User: The target is chemokine (C-C motif) ligand 33, duplicate 3 precursor, from Cypriniformes.

Target sequence: MRASSVFLLLGLTVLMAWTSEAQPAIPEPCCFNFIDFPIPANKVVSAVRTVSRCAVKGIVVTTPRTQFCVKPDEDWIKPIMEKQQ

Starting minibinder: NKKARKKIMKLIKKAKTNLFVLIMEAPLGEDDGLPPGHVSKKDFRKFLKAFDKAKKAVLKEAKKEGSKELEELVKEEFPAMFKKFMPILFPPNQ

Structure prediction before any mutation:
């Protein structure tokens, strides 16, 4: 009779631990359409590589107006990425 | 010749960059009844004037090279550039 009460308490604590620790990651945006215009470095607020799960590699560039998708192999983006680091 | 083509393509690239800077310097979302990120009618007219001026300047340089092929290149590149600028000037609804 006492052993059944212990199992009930342990089962409840395991369930509470599960619900409190598992948080899914917020999905990161992926790029599908890329610009071919150079963005002036002084207009770049941030430049962040897309996550590896995205079908196509990209850099999400934030400007005061909007965000743009940039191909990572563009020569003009490389100095901008170095300055962000 | 190859030197002339490289010169004209460099001028087109410079025009793209200058026109993009003009868009980025336009005021954000302050006009009555406009969606966020859209340029005003006034700023769009300013962009059209700058676009036409850049097209004419690069076309003049292509004509100086004496190559109709380079003139056709300019006449093809500027409309293609304009189509790419339209969703930046007037972003789709979010």
């Amino acid at each position: 009779m006492r052993a059944s009460s212990v199992f009930l308490l342990l089962g409840l604590t395991v369930l509470m631990a599960w619900t409190s620790e598992a948080q899914p990651a917020i999905p990161e945006p992926c790029c599908f359409n890329f610009i071919d215009f150079p963005i002036p470095a002084n207009k770049v607020v941030s430049a962040v590589r897309t996550v590896s799960r995205c079908a196509v590699k990209g850099i999400v560039v934030t400007t005061p107006r909007t965000q743009f998708c940039v191909k990572p192999d563009e020569d003009w983006i490389k100095p901008i990425m170095e300055k962000q680091q | 010749n190859k030197k002339a083509r490289k010169k004209i393509m460099k001028l087109i690239k410079k025009a793209k960059t200058n026109l993009f800077v003009l868009i980025m310097e336009a005021p954000l979302g302050e006009d009555d009844g406009l969606p966020p990120g859209h340029v005003s009618k006034k700023d769009f007219r300013k962009f059209l004037k700058a676009f036409d001026k850049a097209k004419k300047a690069v076309l003049k340089e292509a004509k100086k090279e004496g190559s109709k092929e380079l003139e056709e290149l300019v006449k093809e590149e500027f409309p293609a550039m304009f189509k790419k600028f339209m969703p930046i000037l007037f972003p789709p609804n979010q």

All structures and outcomes here come from prediction rather than measurement.

What happens on changing the binder's isoleucine 23 to threonine, in helix 1, and alanine 26 to methionine, in the following loop?

Expert: Predicted binding is improved, making this the best design so far. The start has no reliably placed complex, whereas binder Thr23 and Met26 both form backbone hydrogen bonds with target Arg65. Neither change can be credited separately.

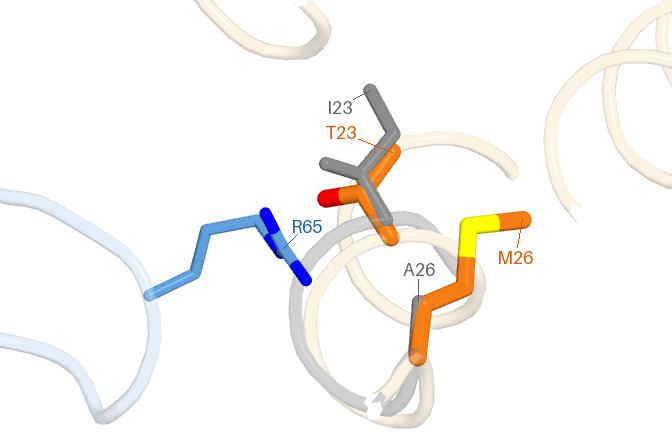
Isoleucine 23 to threonine and alanine 26 to methionine, with old side chains gray, new ones orange and target Arg65 blue. Each close-up shows one of several predicted models, with close polar atoms joined by dashes; the text follows the consensus of the predictions, so the two can differ.

User: What about threonine 17 to tryptophan, in helix 1?

Expert: It comes out far behind in the prediction. Binder Thr17 hydrogen-bonds to the backbone of target Pro38 and rests against Pro40. With tryptophan, no convincing complex emerges, probably because the bulky ring cannot reproduce that close fit. Threonine stays.

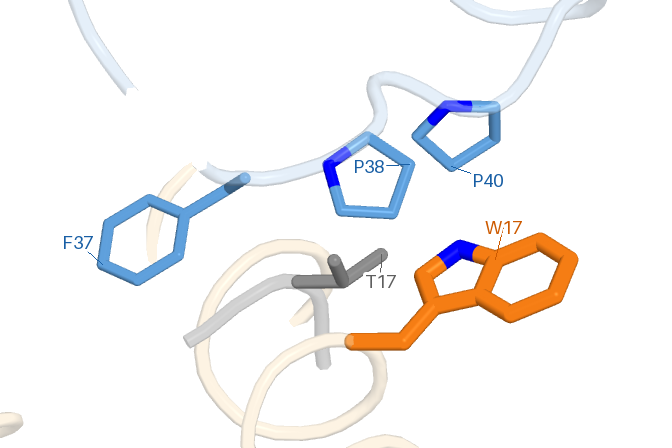
Threonine 17 to tryptophan, beside target Phe37, Pro38 and Pro40.

User: And lysine 13 to threonine, a turn earlier?

Expert: Predicted binding is essentially unchanged, so lysine remains. It only grazes target Asp36 and Phe37, while threonine settles against Phe37 without evident benefit.

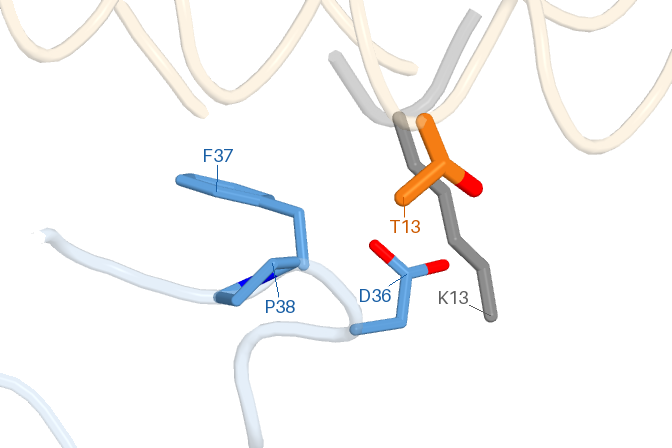
Lysine 13 to threonine, near target Asp36, Phe37 and Pro38.

User: How does methionine 24 to threonine fare, late in helix 1?

Expert: This is a better predicted binder and becomes the best design so far. Methionine lies against target Lys43, Thr63 and Arg65; threonine touches Lys43 and Pro64 and hydrogen-bonds to Lys43. A small polar group plausibly suits that charged neighbour. Binder Phe20 also gains contact with target Arg65.

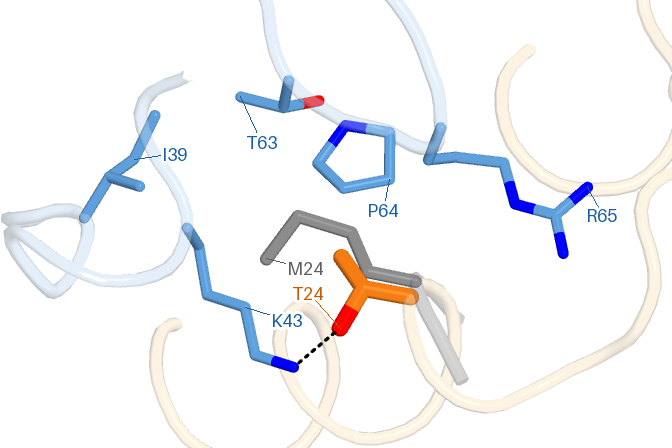
Methionine 24 to threonine, among target Lys43, Thr63, Pro64 and Arg65.

User: What does lysine 84 to leucine do, in helix 3?

Expert: It comes out ahead in the prediction and is carried forward. Lysine has no consistent partner, while leucine meets target Phe37, likely giving the aromatic ring a hydrophobic cover. Elsewhere, binder Lys13 gains contact with target Asp36, and binder Gly37 loses a backbone hydrogen bond to target Arg65.

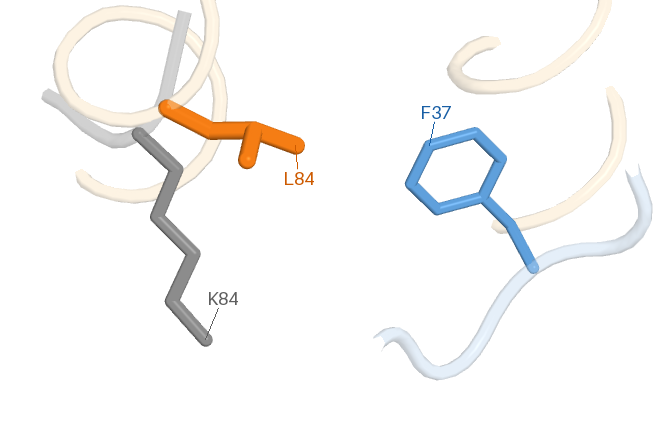
Lysine 84 to leucine, beside target Phe37.

User: What about phenylalanine 20 to histidine, in helix 1, with isoleucine 88 to lysine, in helix 3?

Expert: This is expected to be a much weaker binder, so neither is kept. Binder Phe20 sits against target Ile39, Thr63, Arg65 and Phe68, and binder Ile88 against target Arg65, Thr66 and Phe68. The variant has no dependable placement. Polar replacements may suit this partly hydrophobic surface poorly, though their effects cannot be separated.

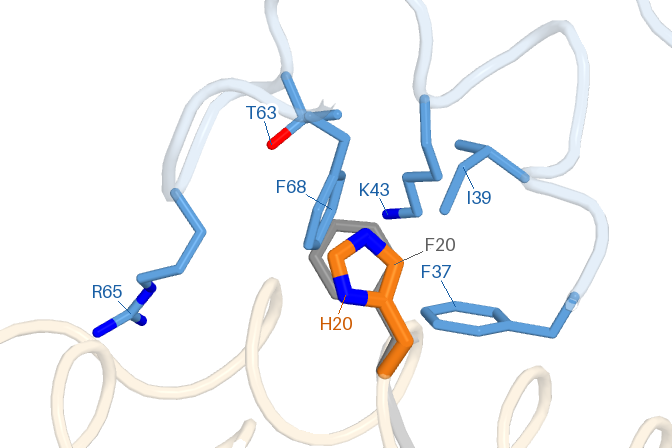
Phenylalanine 20 to histidine, overlaid on the earlier complex near target Ile39, Thr63, Arg65 and Phe68.

User: And valine 21 to phenylalanine, in helix 1?

Expert: Predicted binding is reduced, and valine stays. Valine touches target Pro40; phenylalanine reaches Pro38 too, but the binder shifts. Despite some new contacts, binder Thr17 loses its hydrogen bond to target Pro38 and its contact with Pro40. The larger ring seems to displace a useful arrangement.

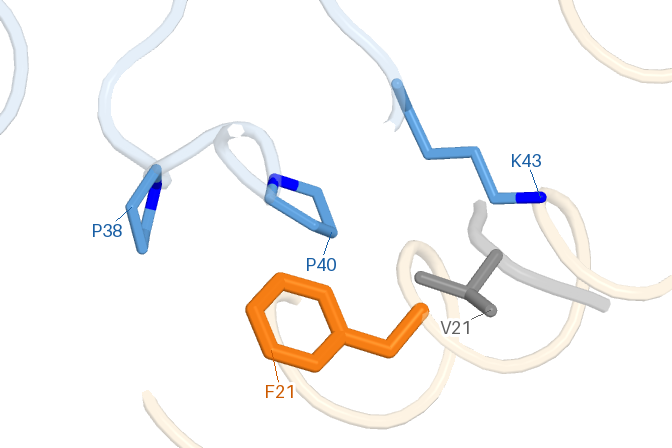
Valine 21 to phenylalanine, near target Pro38, Pro40 and Lys43.

User: How about isoleucine 88 to leucine?

Expert: The prediction is about level, so isoleucine is retained. Leucine keeps contact with target Arg65 and Thr66, loses Phe68 and adds a backbone hydrogen bond to Arg65. These similar hydrophobic side chains appear interchangeable here.

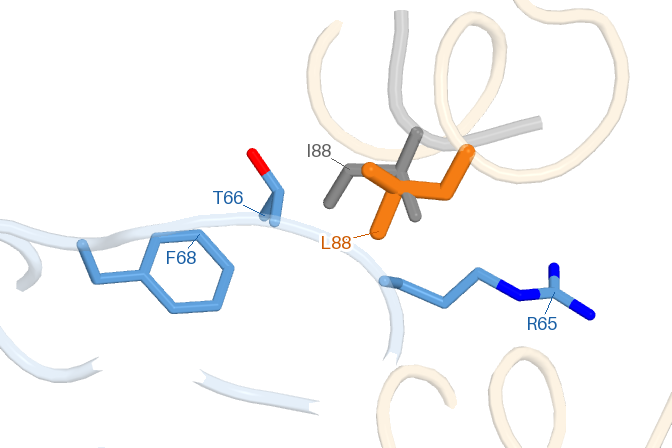
Isoleucine 88 to leucine, beside target Arg65, Thr66 and Phe68.

User: What of threonine 17 to phenylalanine together with isoleucine 88 to glutamine?

Expert: The pair makes a poorer predicted binder and is set aside. Phenylalanine lies against target Pro38 and Pro40 without threonine's hydrogen bond, while glutamine keeps isoleucine's partners. Nearby contacts rearrange, with binder Val21 leaving target Pro40. The missing hydrogen bond may matter, but either change could be responsible.

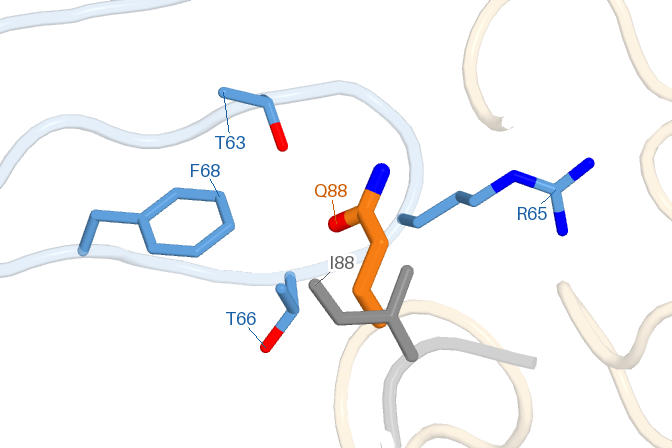
Isoleucine 88 to glutamine, near target Arg65, Thr66 and Phe68.

User: What follows from threonine 23 to isoleucine plus proline 27 to asparagine, in the loop?

Expert: This is expected to be a stronger binder and is now the best design so far. Binder position 23 keeps its backbone hydrogen bond to target Arg65, which position 27 still only brushes. Elsewhere, binder Glu25 gains a salt bridge with target Lys43 and binder Phe85 meets target Phe37, while some packing against Arg65 disappears. The benefit may be indirect, and belongs to the pair.

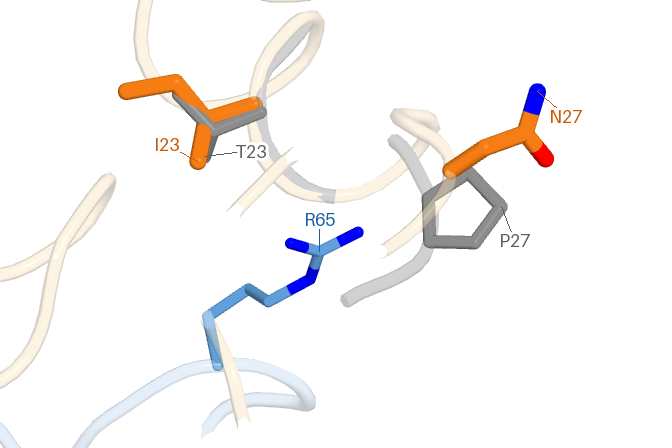
Threonine 23 to isoleucine and proline 27 to asparagine, beside target Arg65.

User: And asparagine 27 to valine?

Expert: Predicted binding is greatly reduced, so asparagine stays. It hardly reaches target Arg65, yet valine leaves the binder without a clear docking position. The contacts do not explain this; branched valine might distort the loop.

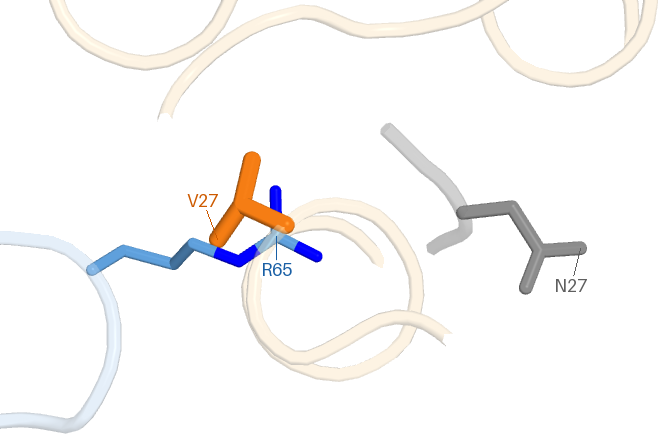
Asparagine 27 to valine, overlaid on the earlier complex near target Arg65.

User: How does leucine 84 to glutamine compare?

Expert: It comes out behind in the prediction and is dropped. Leucine rests on target Phe37, whereas glutamine merely skims Asp36 and Phe37. As with lysine earlier, a polar side chain seems a poorer partner for the ring.

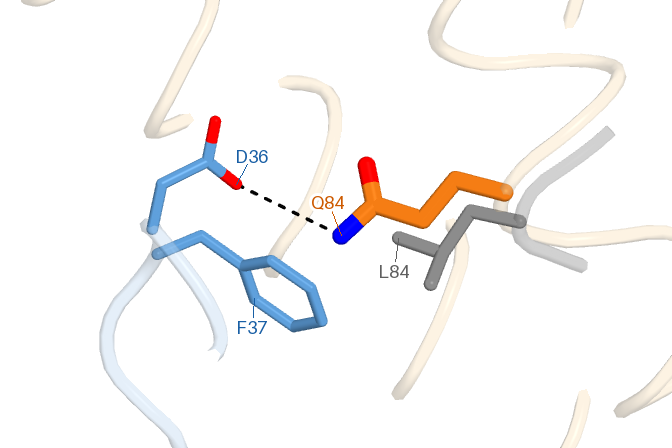
Leucine 84 to glutamine, near target Asp36 and Phe37.

User: What about lysine 16 to glycine with isoleucine 23 to tyrosine, both in helix 1?

Expert: That is a far poorer predicted binder, and both are discarded. Binder Lys16 forms a salt bridge with target Asp36 and leans on Phe37, while binder Ile23 has its backbone bond to target Arg65. The variant yields no trustworthy complex. Glycine removes the charge and may loosen the helix, but tyrosine's bulk could also contribute.

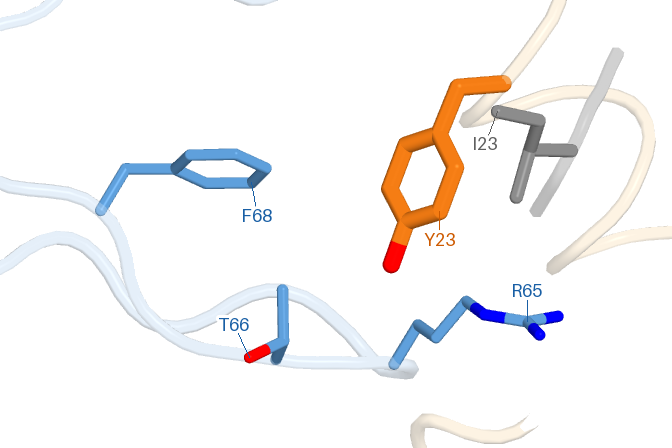
Isoleucine 23 to tyrosine, beside target Arg65, Thr66 and Phe68.

User: And phenylalanine 20 to serine?

Expert: It falls far behind in the prediction, so phenylalanine remains. The ring nestles against target Ile39, Thr63 and Phe68; with serine, the binder's placement becomes uncertain. This lone change suggests that the patch needs a large hydrophobic side chain.

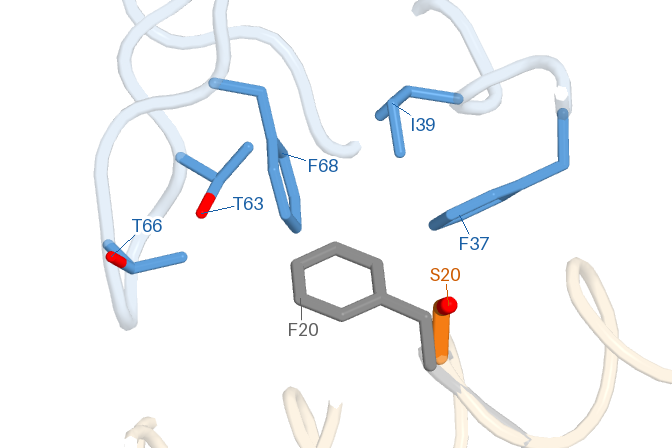
Phenylalanine 20 to serine, overlaid on the earlier complex near target Ile39, Thr63 and Phe68.

User: What does glutamate 25 to lysine do, at the end of helix 1?

Expert: Predicted binding is sharply reduced, and glutamate is kept. It forms a salt bridge with target Lys43, whereas the variant has no reliable docking position. Reversing the charge probably turns attraction into repulsion.

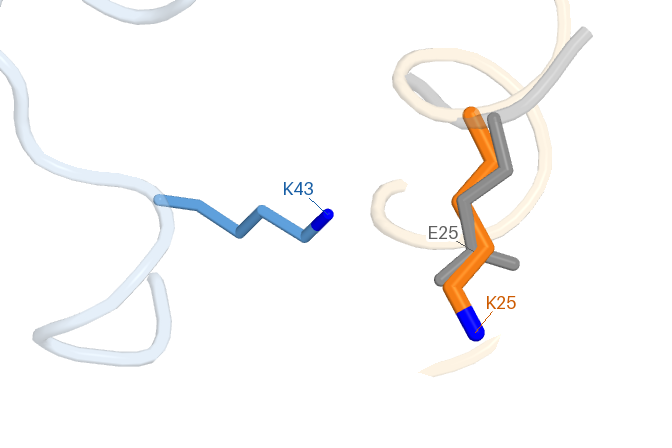
Glutamate 25 to lysine, overlaid on the earlier complex near target Lys43.

User: How about lysine 16 to arginine?

Expert: This is expected to be a much weaker binder, so lysine stays. Arginine retains both the salt bridge to target Asp36 and the contact with Phe37. Binder Phe85 loses target Phe37, although binder Glu77 also escapes the like charge of target Asp36. These differences do not readily explain so large a drop.

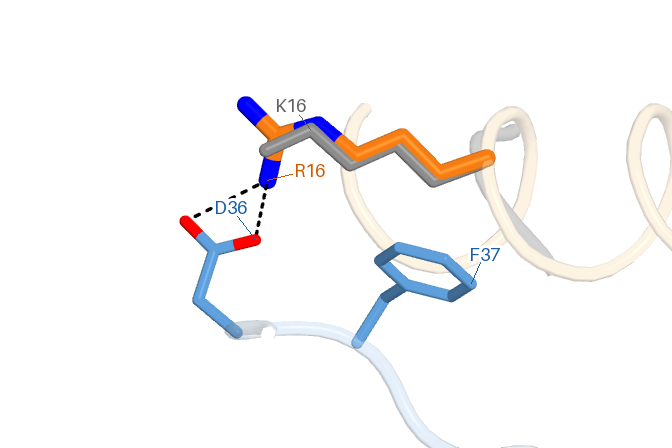
Lysine 16 to arginine, beside target Asp36 and Phe37.

User: And lysine 13 to tyrosine?

Expert: It is a poorer predicted binder and is not adopted. Both side chains lie against target Asp36, so the contacts leave the cause open. Lost charge alone seems insufficient, since threonine makes little difference in an earlier design.

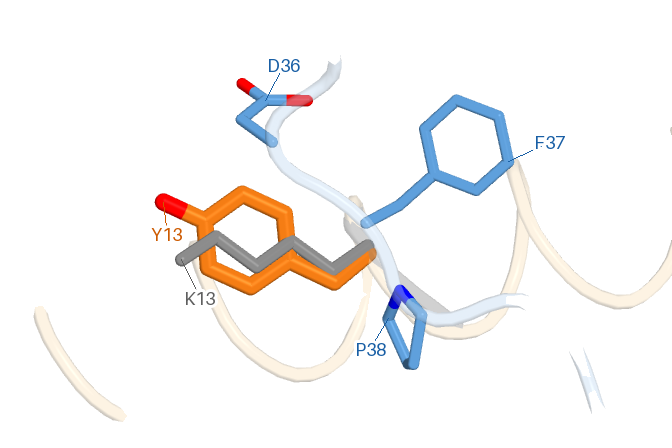
Lysine 13 to tyrosine, with the old binder overlaid on the new complex near target Asp36, Phe37 and Pro38.

User: What about lysine 13 to histidine with glutamate 25 to lysine?

Expert: The design comes out far behind in the prediction, and neither change is kept. Binder Lys13 and Glu25 engage target Asp36 and Lys43 respectively, but the variant cannot be placed with confidence. The charge reversal does this alone, so histidine's effect is unknown.

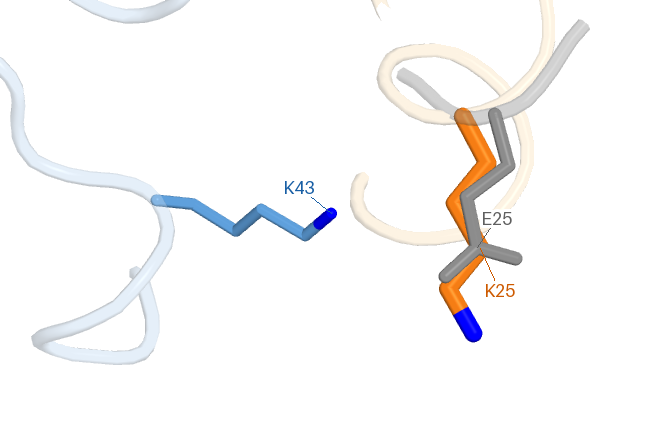
Glutamate 25 to lysine, superimposed on the earlier complex beside target Lys43.

User: Which design is best overall, and what does this target want?

Expert: The best predicted binder is: NKKARKKIMKLIKKAKTNLFVLITEMNLGEDDGLPPGHVSKKDFRKFLKAFDKAKKAVLKEAKKEGSKELEELVKEEFPAMFKLFMPILFPPNQ

It comes out far ahead of the start, with a confidently modelled interface. It carries methionine 24 to threonine, alanine 26 to methionine, proline 27 to asparagine and lysine 84 to leucine; position 23 is back to isoleucine.

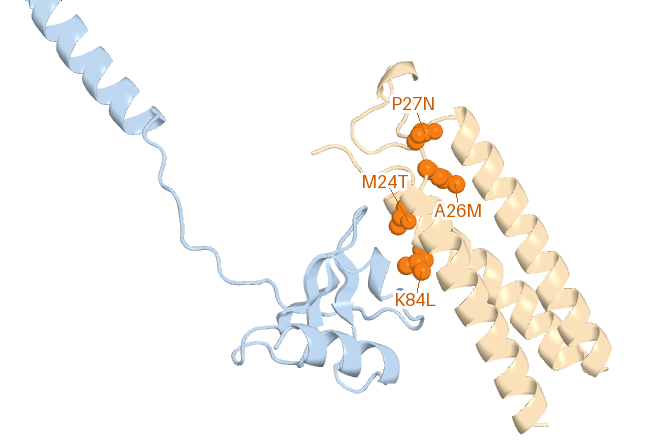
The whole final complex, with the target pale blue, the binder pale orange and side chains differing from the start as orange spheres.

The predictions favor hydrophobic cover for the target's aromatic residues: binder Phe20 against target Ile39 and Phe68, binder Leu84 and Phe85 against target Phe37, and isoleucine or leucine at binder position 88. Around these, they favor matched polar partners: binder Lys16 for target Asp36, and binder Thr24 and Glu25 for target Lys43. The binder's compact Thr17 and Val21 suit the target's Pro38 and Pro40 stretch, while binder positions 23 and 26 hold target Arg65 through backbone hydrogen bonds.

In the binder, the predictions disfavor large rings at 17 or 21, tyrosine at 13, a small polar residue at 20, polar residues at 84, positive charge at 25, valine at 27 and even the conservative arginine at 16.